# Minibinder edits against a Sphingobacteriaceae BLUF domain-containing protein

Target, a BLUF domain-containing protein from Sphingobacteriaceae (possibly a single domain of it): MYFLIYTSYAKSTNEQMLSVLLVQAREKNKACGITGMLLYVRGTFIQLIEGEQAQVKSLYKVIQRDERHLAPVVLMEGEIAERFFSNWSMGYKSISAEQLASEESYKCLNSPSEENKHEIIQLFRILLNEHANYLPVENSFR

Starting minibinder: GKKELERKIRSYAAGIAFLDYDKKKREKVKKEILKLRKEVIAAGGDPKLLEMVDNLIILFDAPNEFIEEELKEEEKQ

Nothing here was measured, and all structures and binding effects are computational predictions.

## The binder's helix 3 surface and loop

With E74K, the modelled complex seemed about as tightly bound as the starting design, which remained the working design. Binder position 74, on helix 3, made no steady contact with the target as either glutamate or lysine, which probably explains why the charge reversal mattered so little. Elsewhere, binder Leu19 lost its packing against target Asn110 at no evident cost.

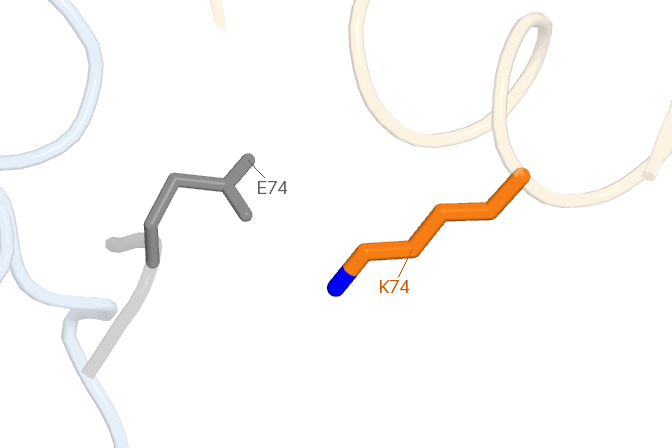
E74K with the old binder laid onto the new pose, the old side chain gray and the new one orange; target residues, blue in these close-ups, are too distant to appear. Each close-up shows one of several predicted models, with close polar atoms joined by dashes; the description keeps to bonds found in a majority of the models.

For the candidate combining D20Y and I58L, binding was expected to fall sharply, and both edits were dropped. Binder Asp20, in the loop, had only grazed target Arg42, while Ile58 on helix 3 had rested against target Ala71. The candidate had no reliable pose. A bulky ring replacing an acid near an arginine could have been responsible, as could the reshaped side chain at 58.

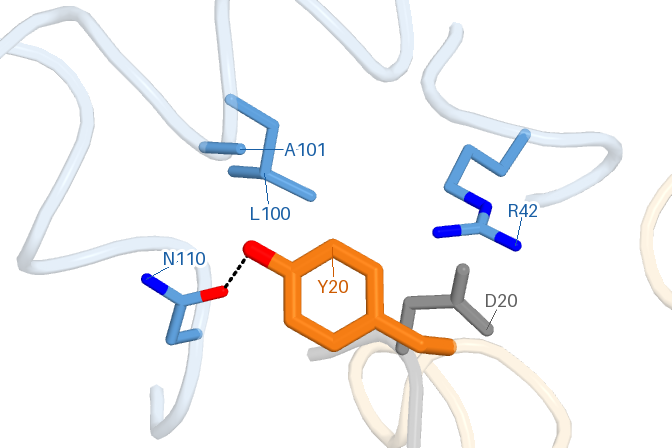
D20Y, with target Arg42, Leu100, Ala101 and Asn110.

The predicted change in binding for E75D was negligible, and the working design stayed as it was. This edit shortened an acidic side chain on the binder's helix 3. Neither version held a contact with the target, so there was apparently little to gain or lose.

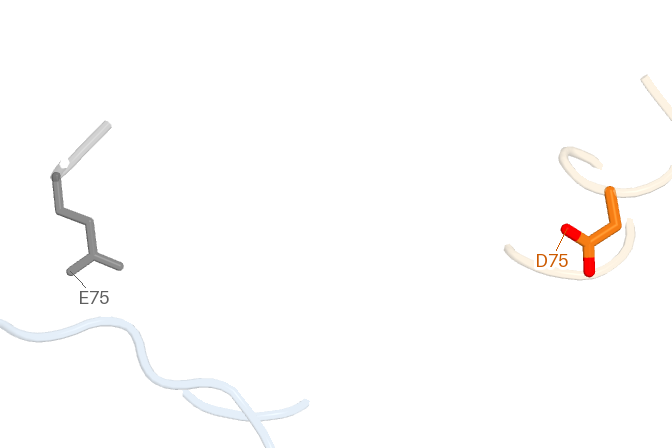
E75D with the old binder laid onto the new pose, and no target residue near enough to be drawn.

## Helix 1 and the adjoining loop

With A13V, the complex was predicted to be more loosely bound, so alanine was kept. Binder Ala13, on helix 1, had packed against Val73 in a target strand, and the valine candidate could not be placed with confidence. Valine is still nonpolar, but it is wider and less suited to a helix. The result suggested a close fit with little spare room.

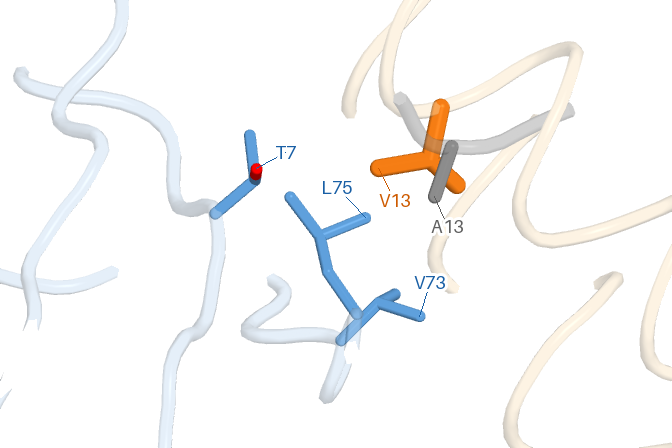
A13V, with target Thr7, Val73 and Leu75.

Binding was expected to rise greatly with A17P, and this candidate became the working design. In the binder's loop, Ala17 had touched target Ile46. Pro17 instead packed against target Val41 and Thr44, and its backbone formed a hydrogen bond to target Arg42.

The whole pose shifted as well. Binder Arg7 gained a hydrogen bond to the backbone of target Asn110, and the backbone of binder Ala14 gained one to target Tyr106. Binder Phe18 left target Ile46 and Leu109 and picked up Ala97, while binder Leu19 came away from target Asn110. Proline restricts the backbone, so it may have held the loop in a shape that seated the neighboring residues better.

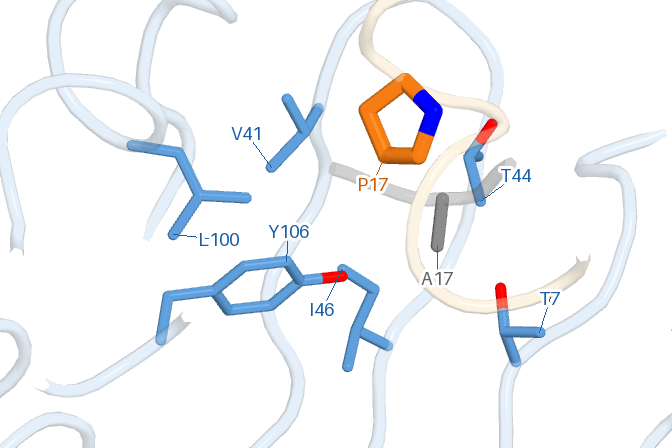
A17P, with target Thr7, Val41, Thr44, Ile46, Leu100 and Tyr106.

For R10F, the computed effect on binding was a large decrease, and the edit was discarded. Binder Arg10, on helix 1, had lain against target Val74 and Leu75, whereas the phenylalanine candidate gave no dependable pose. Those neighbors are hydrophobic, but a rigid ring was evidently a poor substitute for a long, flexible chain with a charged tip. In the starting design, that tip had reached target Glu77.

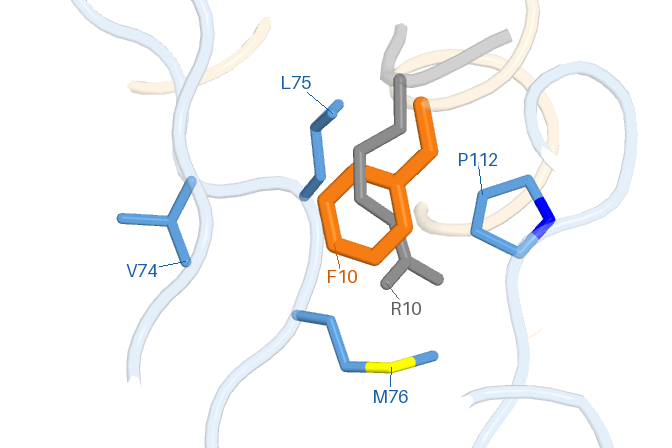
R10F, with target Val74, Leu75, Met76 and Pro112.

## Around target Arg42 and Leu109

With P63M, the modelled complex seemed more tightly bound, and the edit joined A17P in the working design. Binder Pro63, on helix 3, had made no lasting contact with the target. Met63 packed against target Arg42, plausibly because a long, flexible, nonpolar side chain can lie along the aliphatic part of an arginine. Removing a proline may also have relaxed the helix.

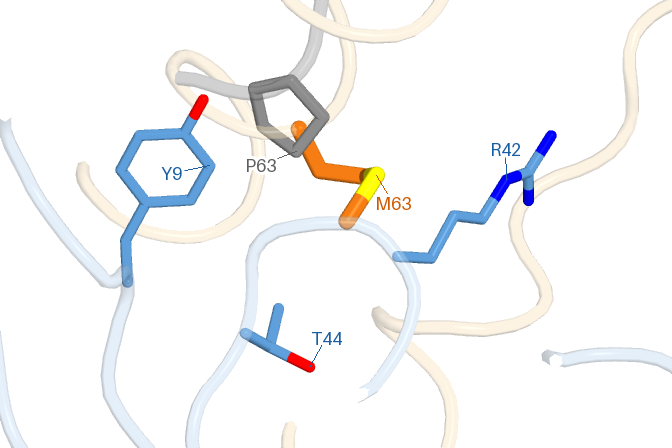
P63M, with target Tyr9, Arg42 and Thr44.

When A14E and Y21W were made together, binding was expected to drop steeply, and neither was carried forward. Binder Ala14, on helix 1, had sat against target Leu75 and Leu109, with its backbone hydrogen bonded to target Tyr106. Binder Tyr21, in the loop, had packed against target Arg42. No convincing pose emerged for the pair. Putting a charge between leucines is likely to be costly, but the larger ring at 21 could also have interfered, and neither edit was tried alone.

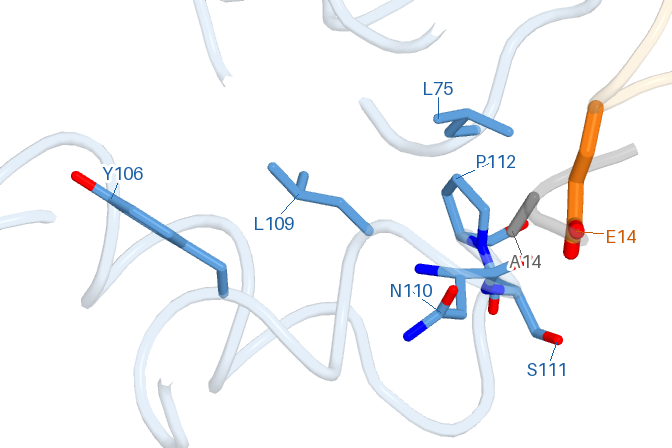
A14E, with target Leu75, Tyr106, Leu109, Asn110, Ser111 and Pro112.

The predicted change for E6K together with F66R was an increase in binding, and both entered the working design. Binder position 6, on helix 1, had no steady target contact before or after. On helix 3, Phe66 had packed against target Arg42. Arg66 kept that contact, extended to target Tyr9 and Gly43, and donated a hydrogen bond to the backbone of Arg42.

Elsewhere, binder Arg10 gained a hydrogen bond to the backbone of target Val74 and a salt bridge with target Glu77. Binder Tyr21 gained a hydrogen bond to target Arg42, while binder Ile58 lost touch with target Leu70. Arginine's ability both to pack and to bond offered a plausible explanation, but E6K also made helix 1 more positive, so neither edit could be credited alone.

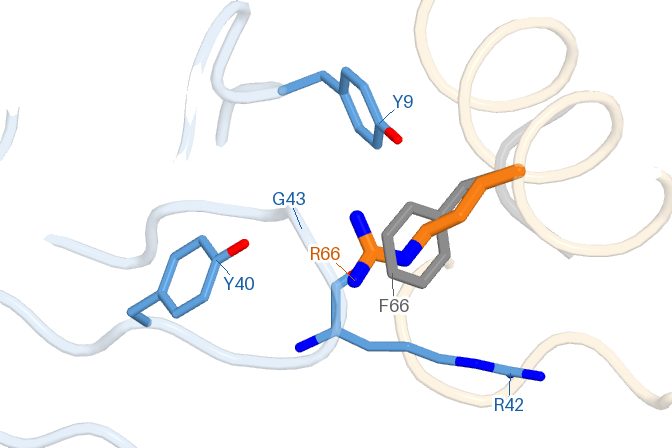
F66R, with target Tyr9, Tyr40, Arg42 and Gly43.

## The edge of helix 3 and the target's Val41 to Thr44 turn

With E51I, the complex was predicted to be about as tightly bound as the working design, and the edit was not adopted. Binder Glu51, on helix 3, had just brushed target Gln64, and Ile51 found no steady partner. Binder Ile58 regained its contact with target Leu70, without a clear benefit. A hydrophobic residue at this edge seemed to have nothing to pack against.

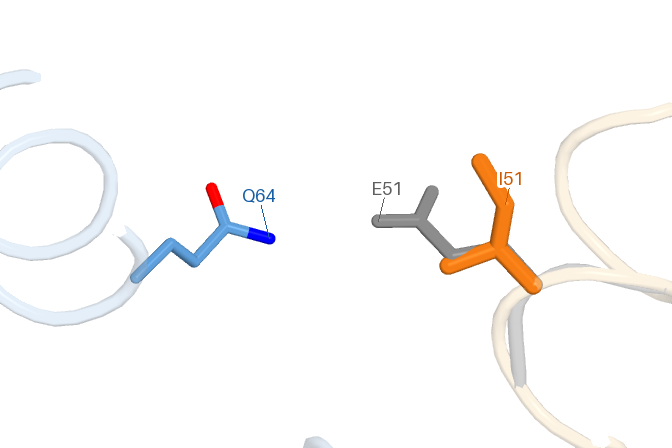
E51I, with target Gln64.

Binding was expected to decrease with P17N, so proline stayed in the binder's loop. Asn17 preserved the backbone hydrogen bond to target Arg42, packed against target Val41 and Thr44, and added a hydrogen bond to Thr44. However, binder Phe18 lost its contact with target Ala97. The local gains did not account for the outcome. Since both alanine and asparagine fared worse than proline, control of the loop's shape probably mattered more than an extra side-chain bond.

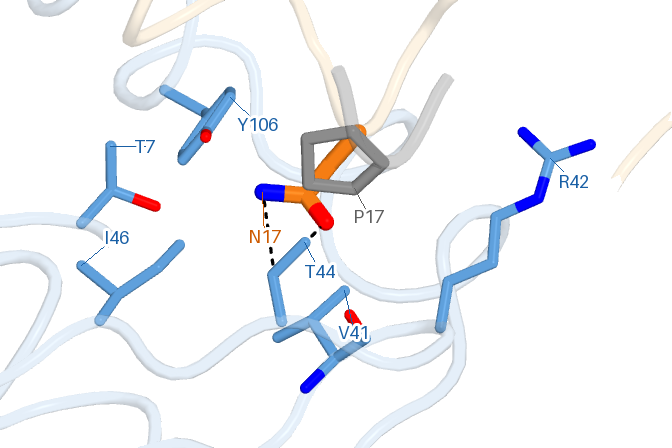
P17N, with target Thr7, Val41, Arg42, Thr44, Ile46 and Tyr106.

For M63I, the computed effect was weaker binding, and methionine was retained. On the binder's helix 3, Ile63 packed against target Tyr9, Gly43 and Thr44 in place of Arg42. Binder Tyr21 lost its hydrogen bond to target Arg42, and binder Leu59 lost its packing against target Ala71 and Val73. The shorter, branched side chain may have unsettled its neighbors. As with proline here, being nonpolar was apparently not enough without methionine's reach.

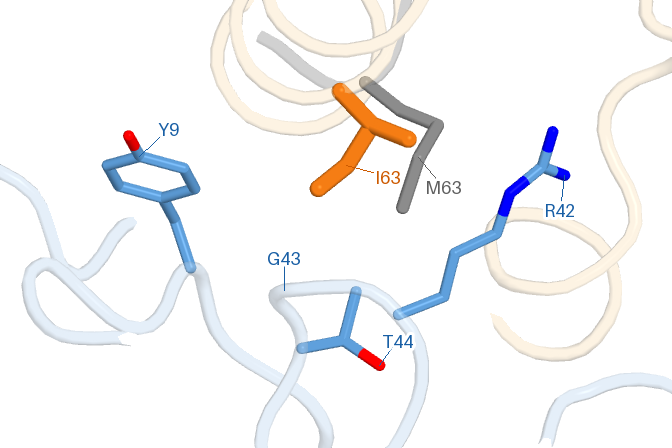
M63I, with target Tyr9, Arg42, Gly43 and Thr44.

## The target's strands and the helices beside them

With R10F and L59Y combined, the modelled complex seemed far more loosely bound, and both were rejected. Binder Phe10 still packed against target Val74 and Leu75 and also touched Pro112, but it lacked arginine's backbone hydrogen bond to Val74 and salt bridge with Glu77. On helix 3, binder Leu59 had covered target Ser8, Tyr9, Ala71 and Val73. Tyr59 kept Ser8 and Tyr9, exchanged the others for Thr7 and Thr44, and hydrogen bonded to Thr7.

Binder Arg66 and Glu70 also lost their contacts with target Arg42. Because R10F alone had already done badly in an earlier working design, it may have accounted for much of the loss, leaving the effect of L59Y unresolved.

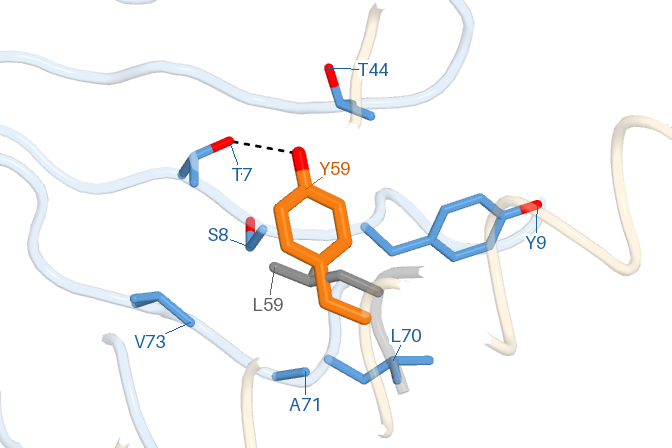
L59Y, with target Thr7, Ser8, Tyr9, Thr44, Leu70, Ala71 and Val73.

Binding was expected to fall a long way with R10D, which was not kept. Binder Asp10 touched only target Leu75, giving up the packing and hydrogen bond at Val74 and the salt bridge with Glu77. Binder Ile58 picked up target Leu70, which did not compensate. Aspartate is short and carries the same charge as Glu77. Together with the phenylalanine results, this suggested that the site called for a long, positively charged hydrogen-bond donor.

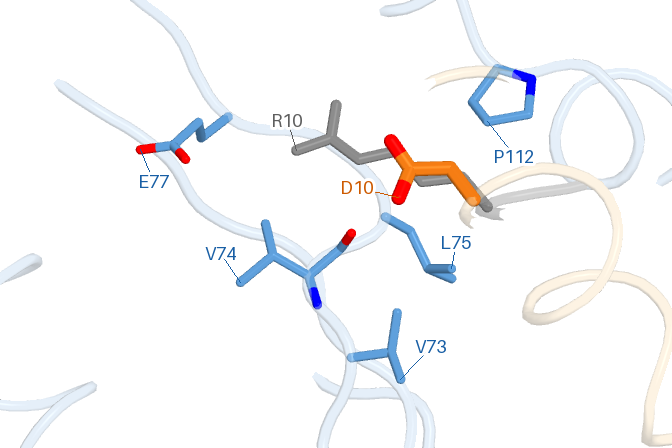
R10D, with target Val73, Val74, Leu75, Glu77 and Pro112.

The predicted change in binding for F18H was essentially none, and phenylalanine stayed. In the binder's loop, His18 packed against the same target residues as Phe18, namely Ala97, Leu100, Ala101 and Tyr106. Binder Pro17 also gained a contact with target Ile46. This helical patch seemed to accept a smaller, more polar ring as readily as the original.

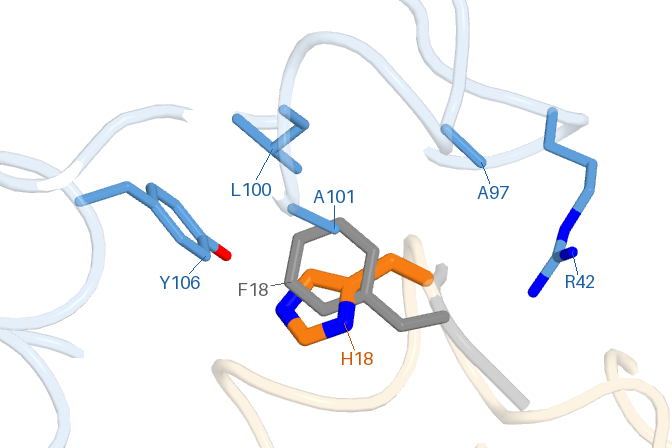
F18H, with target Arg42, Ala97, Leu100, Ala101 and Tyr106.

With A13D, the complex was predicted to be much more loosely bound, and the working design was unchanged. Binder Ala13 had packed against target Val73, and the aspartate candidate had no trustworthy pose. Valine had already pointed to limited room here. Aspartate added both size and a charge beside a nonpolar surface, which may explain its larger penalty.

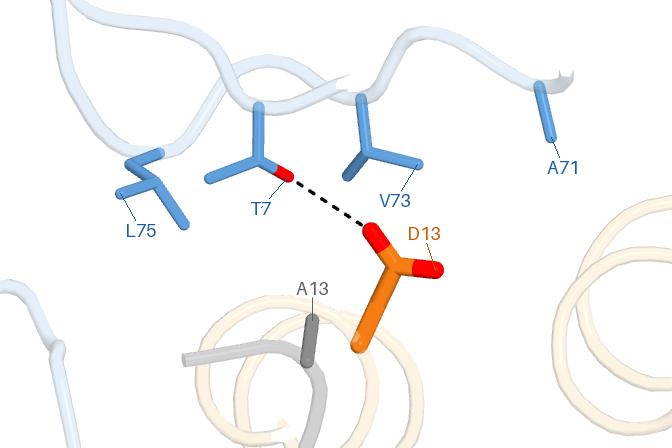
A13D, with target Thr7, Ala71, Val73 and Leu75.

## What the predictions favor against this target

The best design carried E6K, A17P, P63M and F66R. It had a confidently modelled interface and was predicted to bind far better than the starting design.

Final minibinder: GKKELKRKIRSYAAGIPFLDYDKKKREKVKKEILKLRKEVIAAGGDPKLLEMVDNLIILFDAMNERIEEELKEEEKQ

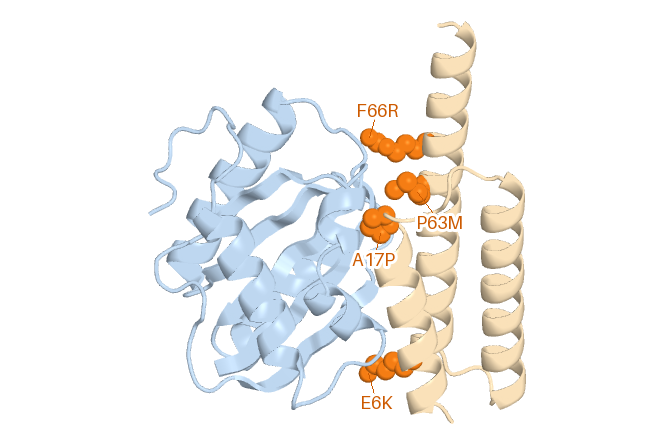
The whole final complex, with the target pale blue, the binder pale orange and the side chains that differ from the start as orange spheres.

On binder helix 1, the predictions favor arginine at 10, where it can lie along target Val74 and Leu75, bond to the strand's backbone and pair with Glu77. They favor a small, nonpolar residue at 13, against target Val73. Ala14 fitted similarly against target Leu75, Tyr106 and Leu109, although it was only changed as part of a pair. Binder Arg7 and Ser11 bonded to target Asn110 and were never varied.

In the binder's loop, the models favor proline at 17, probably for its shape, and accept phenylalanine or histidine at 18 against the target's Ala97 to Tyr106 patch. Target Arg42 was the hub of the modelled interface, engaging the backbones of binder Pro17 and Leu19, along with Tyr21, Met63, Arg66, Ile67 and Glu70. Here the predictions favor a long, flexible, nonpolar residue at 63 and, with the caveat that it arrived alongside E6K, arginine at 66. Binder Asn55, Ile58, Leu59 and Ala62 completed the helix 3 face over target Ser8, Tyr9 and Ala71 to Val73.

The predictions argue against a ring or an acid at binder position 10, added bulk or charge at 13, alanine or asparagine at 17, and proline or isoleucine at 63. The edits tried at binder positions 51, 74 and 75, at or beyond the rim of the interface, made little predicted difference.